Shaping an antibody Fv against UPF0434 protein CMQ85_03870

The target, from a Gammaproteobacteria bacterium, has this sequence: MNKNLLNMLVCPVTKSKLYYNKVSNELISLPARLAFKIKDDIPVMLESEARQIDHDEYEKFKELFLK

The starting antibody Fv has these heavy and light chains: VH: QVQLQESGPGLVKPSETLSLTCTVSGGLISLGFYFWGWIRQPPGKGLEWIGSISPDGSTDYNPSLKSRVTISVDTSKNQFSLKMNSMTAADTAVYYCAREEFLIDLKIPGAVYGLIAYWGQGTLVTVSS VL: QSALTQPPSVSGAPGQRVAISCTGSSAKFGGGGFVHWYQQLPRTAPKLLIYGYNSRYSGVPDRFSGSQSGTSASLVITGLQPEDEADYFCQSNDRNGRTIVFGTGTKVTVL

Co-folded model of the target and the binder:
Amino acid sequence: MNKNLLNMLVCPVTKSKLYYNKVSNELISLPARLAFKIKDDIPVMLESEARQIDHDEYEKFKELFLK
Amino acid sequence: QVQLQESGPGLVKPSETLSLTCTVSGGLISLGFYFWGWIRQPPGKGLEWIGSISPDGSTDYNPSLKSRVTISVDTSKNQFSLKMNSMTAADTAVYYCAREEFLIDLKIPGAVYGLIAYWGQGTLVTVSS
Amino acid sequence: QSALTQPPSVSGAPGQRVAISCTGSSAKFGGGGFVHWYQQLPRTAPKLLIYGYNSRYSGVPDRFSGSQSGTSASLVITGLQPEDEADYFCQSNDRNGRTIVFGTGTKVTVL
Repeated sequence: MNKNLLNMLVCPVTKSKLYYNKVSNELISLPARLAFKIKDDIPVMLESEARQIDHDEYEKFKELFLK
Repeated sequence: QVQLQESGPGLVKPSETLSLTCTVSGGLISLGFYFWGWIRQPPGKGLEWIGSISPDGSTDYNPSLKSRVTISVDTSKNQFSLKMNSMTAADTAVYYCAREEFLIDLKIPGAVYGLIAYWGQGTLVTVSS
Repeated sequence: QSALTQPPSVSGAPGQRVAISCTGSSAKFGGGGFVHWYQQLPRTAPKLLIYGYNSRYSGVPDRFSGSQSGTSASLVITGLQPEDEADYFCQSNDRNGRTIVFGTGTKVTVL
């Protein structure tokens, strides 16, 4: 399987589901506590460029995405 | 934090097979989707991508090297490896292992563009005549 | 398979601007391909400098910038510093991202 078959709505660090946060234009990985930015319709799936999600933001995202 | 370290012989005889291993720490190969790759650089020259492997074993190779290269992964040891047959003096180079990361273009279905944010330290392999 | 073409060397005095070109066939850059840039200090592994068209990797000073047009891409260093003396490589992919192709490399000399 080549890289083109990996449609990347899944976290590349944990294989978990990614949640789109429209307010920040980010893809949220809750298990990794990372937010991957989207720049000009380009998801940037670099781990070191991902924003760390602190505890308060993590709890907010849990409520928003996991009910 | 993910770290990569190459290991293997620094000296290989002409016509023989190079075998290198990359040990990954600070993350598990089996837990993600990132690809694991090999790059080489002859002394004083440019970089040449050799190929990469996904955690599930799928490979992509540089077409110019494909006939003599095999990349494999051992998730139980958290390692991946390079074998390159029929070594010659032209294959003398520093060999780097790497984690390939990517950008996605949402306007082009299936387009995943690889790049390298994590490099090993590199290991010199000399092919001695 | 084929390398991207870069000038072998460029030079500038401290504080000056230097630019490094990266040129490929239209097939290499067609359909939304990206060019990335790496800095390699002497006797070290390369490090990612610019990714995508013009995004700076974390920790990269804003004097480094990238651009891309047609079959050509450019890395620009403004306010050149002595520590910028290094080799610089561009990198692209095929249209599907299946392969990684590096440029021929450019040595930047700070006079």

Numbering runs sequentially along each chain. Binder residues are marked heavy or light. All structures and binding effects here are computed predictions, and none has been measured.

The site centers on two target loops, L9 to K15 and K39 to L46, flanked by K37 and the helical E47 to E49. Heavy CDR-H3 runs along the second loop, where heavy F102, I104 and L106 form backbone hydrogen bonds with target M45, P43 and D41. Heavy CDR-H1 meets the first loop, while the light chain reaches target K37, K39, I42 and the stretch from V44 to E49. Each variant is compared with the reference, the best design up to that point.

What does heavy K107R do at the edge of CDR-H3? It is predicted to leave binding about the same. The lysine only grazes target D40 and D41, whereas arginine rests against D41. Both are positively charged, so the substitution may offer these acidic residues little that is new. The reference stands.

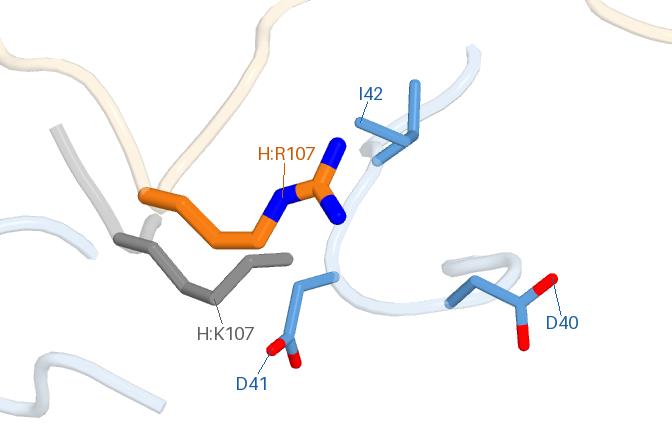
Heavy K107R near target D40, D41 and I42, with the old side chain gray, the new one orange and target residues blue. Each close-up shows one of several predicted models, with close polar atoms joined by dashes; the text follows the consensus of the predictions, so the two can differ.

What follows from heavy L103G with light Y51L? The pair is predicted to impair binding severely, and the variant has no reliable pose. Heavy L103 lies against target I42 and V44. Light Y51, a framework residue, covers target V44, L46 and E49 and hydrogen-bonds to K37 and E49. Glycine removes a hydrophobic side chain and leucine cannot make the tyrosine's bonds, so either could be responsible. Neither is kept.

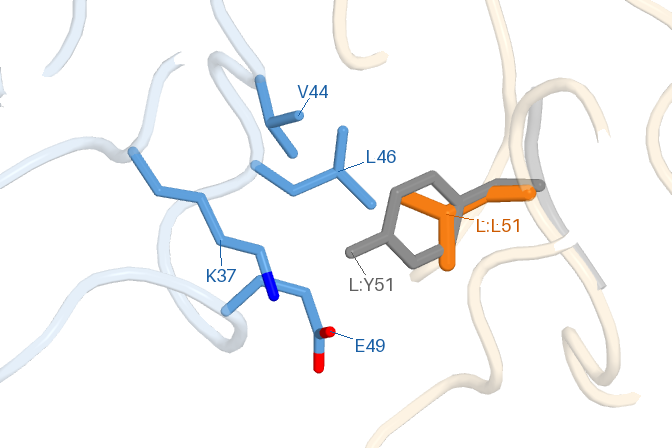
Light Y51L, laid onto the earlier pose, with target K37, V44, L46 and E49.

How does heavy F35Y/G110N fare? Predicted binding hardly moves. Neither position, in CDR-H1 and CDR-H3 respectively, touches the target consistently before or after. The added polar groups apparently find no partner there, and the reference is unchanged.

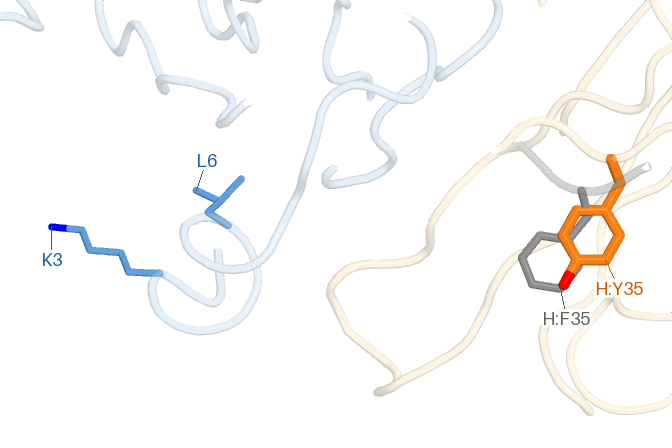
Heavy F35Y with target K3 and L6.

What about heavy F102W/I104L, in the middle of CDR-H3? This is expected to hurt badly. In the reference, heavy F102 sits against target P12 and M45, and heavy I104 against P43 and M45. A larger ring or a differently branched neighbor might disturb their backbone pairing with the target, but without a dependable pose that is conjecture. Both are dropped.

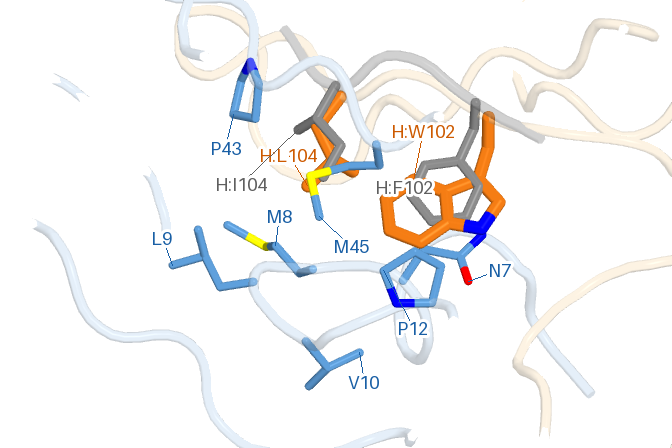
Heavy F102W/I104L with target residues including P12, P43 and M45.

How does heavy G32W with light F34E compare? It is predicted to impair binding, and its placement is uncertain. Heavy G32 skims target P12, V13 and K15, where tryptophan may lack room. Light F34 leans on target I42, a hydrophobic partner poorly suited to glutamate. The two effects cannot be separated, and the reference stays.

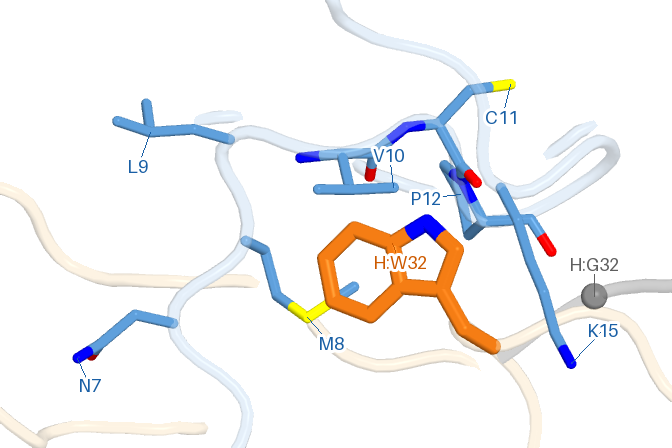
Heavy G32W, laid onto the earlier pose, with target N7 to P12 and K15.

What happens with heavy I104F alone? It is expected to hurt, and again no trustworthy pose emerges. Phenylalanine is hydrophobic like isoleucine, so the surface at target P43 and M45 seems to select for shape as well. That would also fit the earlier variant containing leucine here. Isoleucine is retained.

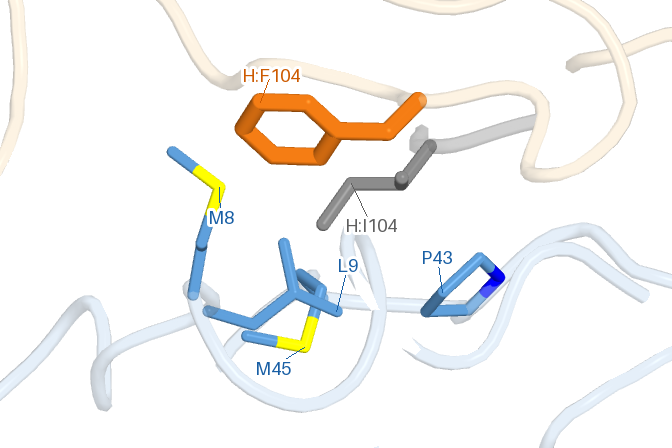
Heavy I104F with target M8, L9, P43 and M45.

What is the effect of heavy D60N/V112I? Essentially none is predicted. One substitution removes a charge in CDR-H2 and the other enlarges a CDR-H3 side chain, but neither position has a lasting target contact in either form. Neither is adopted.

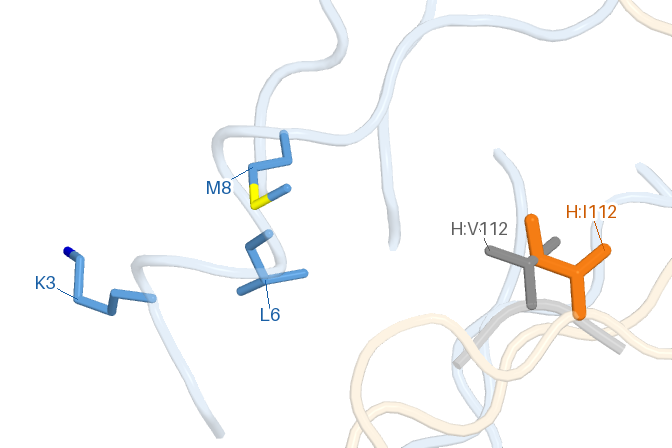
Heavy V112I with target K3, L6 and M8.

What does heavy L31S do in CDR-H1? It is predicted to improve binding. Leucine and serine both just brush target V13, T14 and K15, so the contacts do not explain the gain. A small polar residue may simply suit a spot where leucine finds little to bury against. This variant becomes the reference.

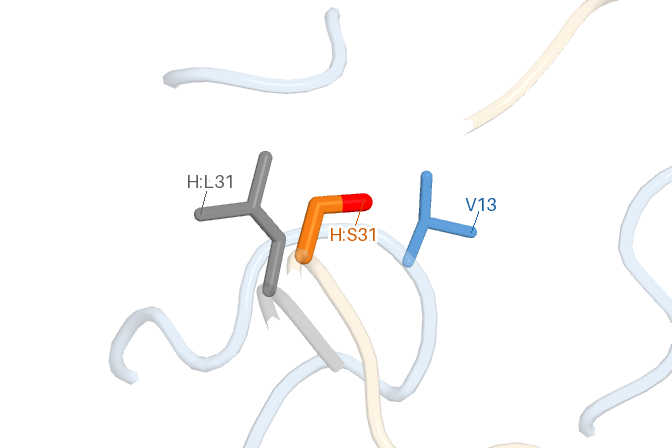
Heavy L31S beside target V13.

How does adding heavy S30G/F102Y turn out? It is expected to help. Heavy G30 keeps the backbone hydrogen bond to target K15, and heavy Y102 keeps the packing on P12 and M45 and the backbone bond to M45. Elsewhere, heavy E101 loses its bond to the target E47 backbone, and light Y57 leaves L46. These contacts offer no clear reason for the gain, and neither substitution can be credited alone. Both carry forward.

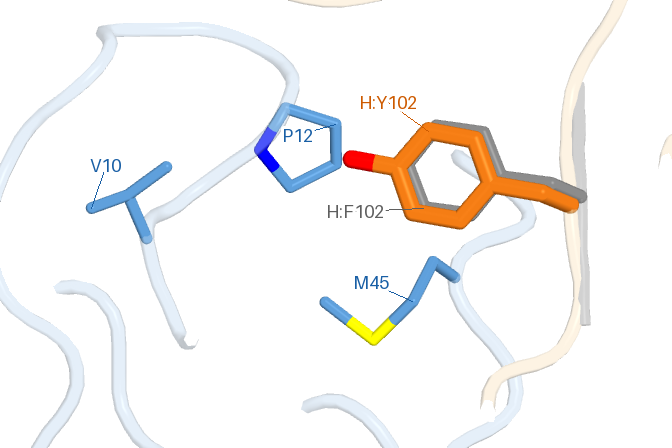
Heavy F102Y with target V10, P12 and M45.

Heavy E101 sits close to the like charge of target E47, so what does heavy E101V do? It is predicted to impair binding sharply. Valine removes that repulsion and still touches target L46. However, heavy Y34 loses its bonds to the target M45 and E47 backbone, and heavy Y102 slips off P12. New bonds from heavy Y34 to E47 and from light S58 to the S48 backbone evidently do not compensate. The glutamate may help position its neighbors, and it stays.

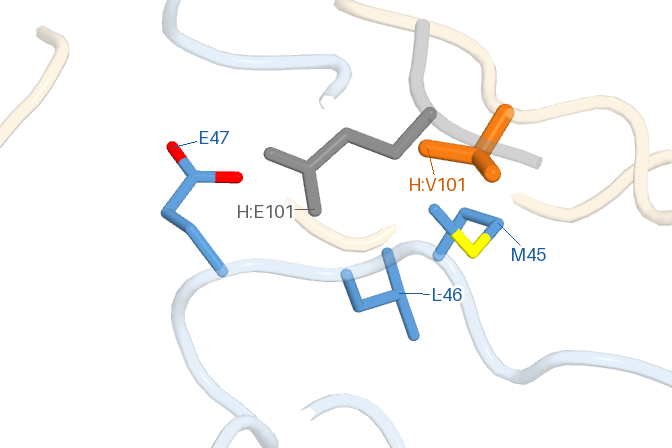
Heavy E101V with target M45, L46 and E47.

What comes of heavy F33T with light Y57A? Together they are predicted to improve binding. Heavy T33 gives up the ring's packing on target V10 and P12, keeps the backbone bond to P12 and settles against K15. Light A57 loses the tyrosine's hold on target S48 and barely reaches E49, while light Y51 loses its bond to E49. Meanwhile, heavy E101 regains its bond to the E47 backbone and heavy Y118 meets S48. Smaller side chains may let the interface settle differently. This is the new reference.

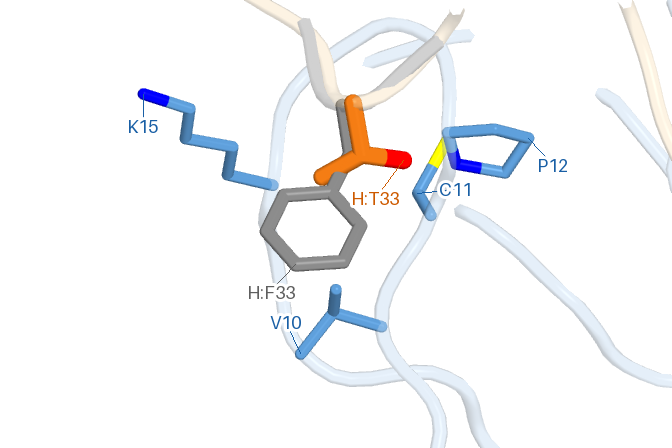
Heavy F33T with target V10, C11, P12 and K15.

On this background, what does heavy K107R with light A57Y do? It is expected neither to help nor to hurt appreciably. Arginine again lies against target D41. Tyrosine contacts target L46 and E49 and bonds to S48, and light Y51 recovers its E49 bond, but heavy Y118 leaves S48. The added contacts bring no evident benefit, so the reference holds.

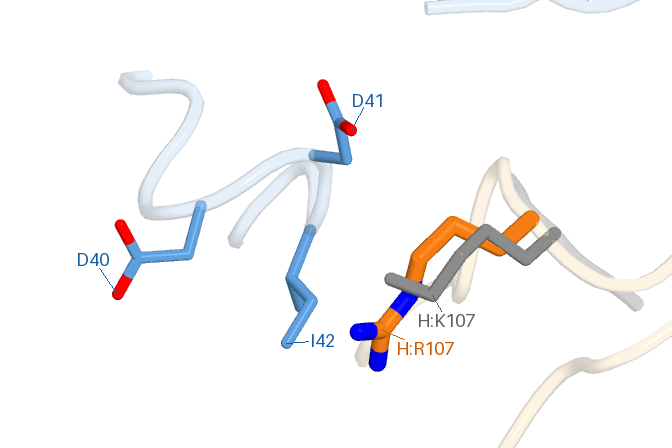
Heavy K107R with target D40, D41 and I42.

And light A57Y by itself? Binding is predicted to stay about level. The ring covers target L46, S48 and E49 and bonds to S48, with the same exchange involving light Y51 and heavy Y118. Since undoing the alanine matters so little, heavy F33T probably supplied the earlier gain. Light A57 remains.

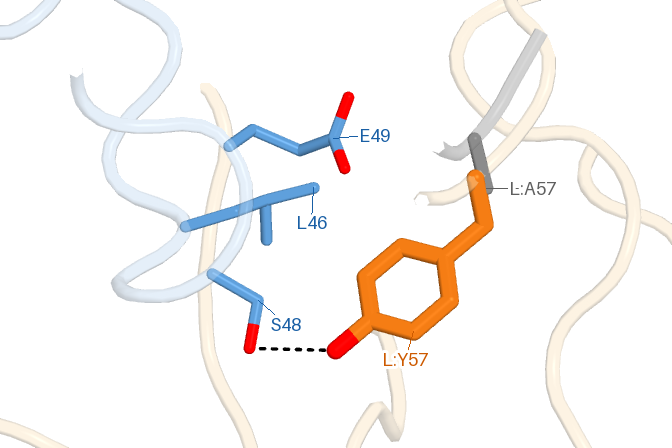
Light A57Y with target L46, S48 and E49.

What does heavy P109K do in CDR-H3? It is expected to hurt. Proline nestles against target L5, which lysine scarcely reaches, and heavy Y34 also loses its packing on target M45. A flexible, charged residue may replace neither proline's compact nonpolar surface nor its restraint on the loop. Proline is kept.

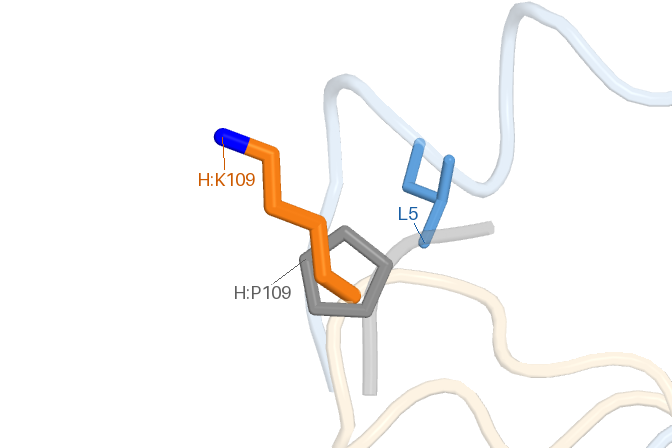
Heavy P109K beside target L5.

How does heavy P109I fare together with light A57Y? The variant is predicted to impair binding. Isoleucine makes only glancing contact with target N2 and L5, while the tyrosine behaves as it did alone, when it was neutral. That points to the loss of proline. With both a charged and a hydrophobic replacement faring worse, its ring shape or rigidity seems to matter. The reference is unchanged.

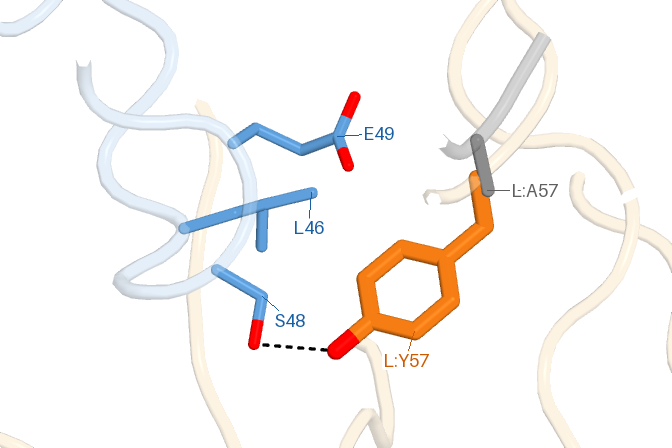
Light A57Y with target L46, S48 and E49.

What is the result of heavy L115N, also in CDR-H3? It is expected to hurt greatly. Leucine presses against target L46, whereas the polar asparagine hardly touches it. Heavy L103 picks up contact with L46 and heavy E101 bonds to target S48, but heavy L106 loses its packing on target D41. The likely lesson is that L46 needs nonpolar cover from this position. Leucine stays.

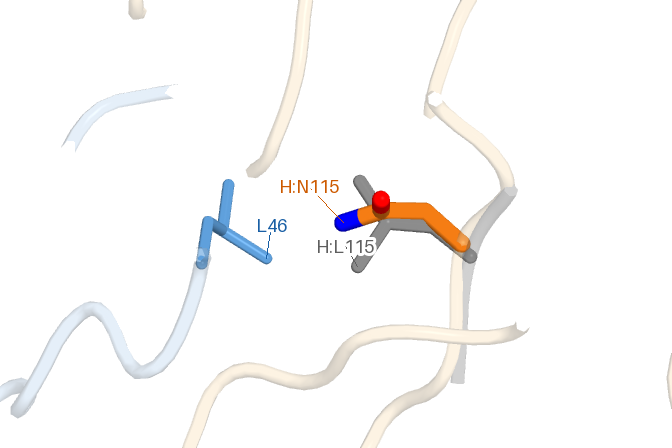
Heavy L115N beside target L46.

The best design overall carries heavy S30G/L31S/F33T/F102Y and light Y57A. It is predicted to bind far better than the start, with a confidently modelled interface in which heavy S31 also bonds to the target V13 backbone.

Its sequences are: VH: QVQLQESGPGLVKPSETLSLTCTVSGGLIGSGTYFWGWIRQPPGKGLEWIGSISPDGSTDYNPSLKSRVTISVDTSKNQFSLKMNSMTAADTAVYYCAREEYLIDLKIPGAVYGLIAYWGQGTLVTVSS VL: QSALTQPPSVSGAPGQRVAISCTGSSAKFGGGGFVHWYQQLPRTAPKLLIYGYNSRASGVPDRFSGSQSGTSASLVITGLQPEDEADYFCQSNDRNGRTIVFGTGTKVTVL

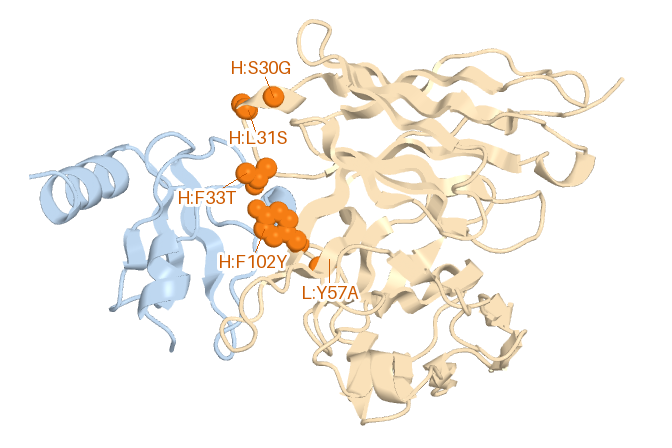
The final complex, with the target pale blue, the binder pale orange and side chains that differ from the start as orange spheres.

For this target, the predictions favor a CDR-H3 that pairs its backbone with target D41, P43 and M45 and covers the nearby hydrophobic surface with closely fitting side chains. That means tyrosine or phenylalanine at heavy 102, isoleucine at heavy 104, proline at heavy 109 against target L5, and leucine at heavy 115 against target L46. Heavy L103 and light F34 and Y51 also look worth preserving, although they were changed only in pairs.

Near target P12 to K15, the predictions favor small residues at heavy 31 and probably 33, while heavy Y34 bonds to the M45 and E47 backbone. Target E47 forms a salt bridge with heavy R99, and heavy E101 beside it is favored over valine despite its charge. Extra contacts at heavy 107 or light 57 add little. The changes to avoid are a bulky ring at heavy 104, loss of the proline at heavy 109, a polar residue at heavy 115, and removing a charge merely because it looks mismatched.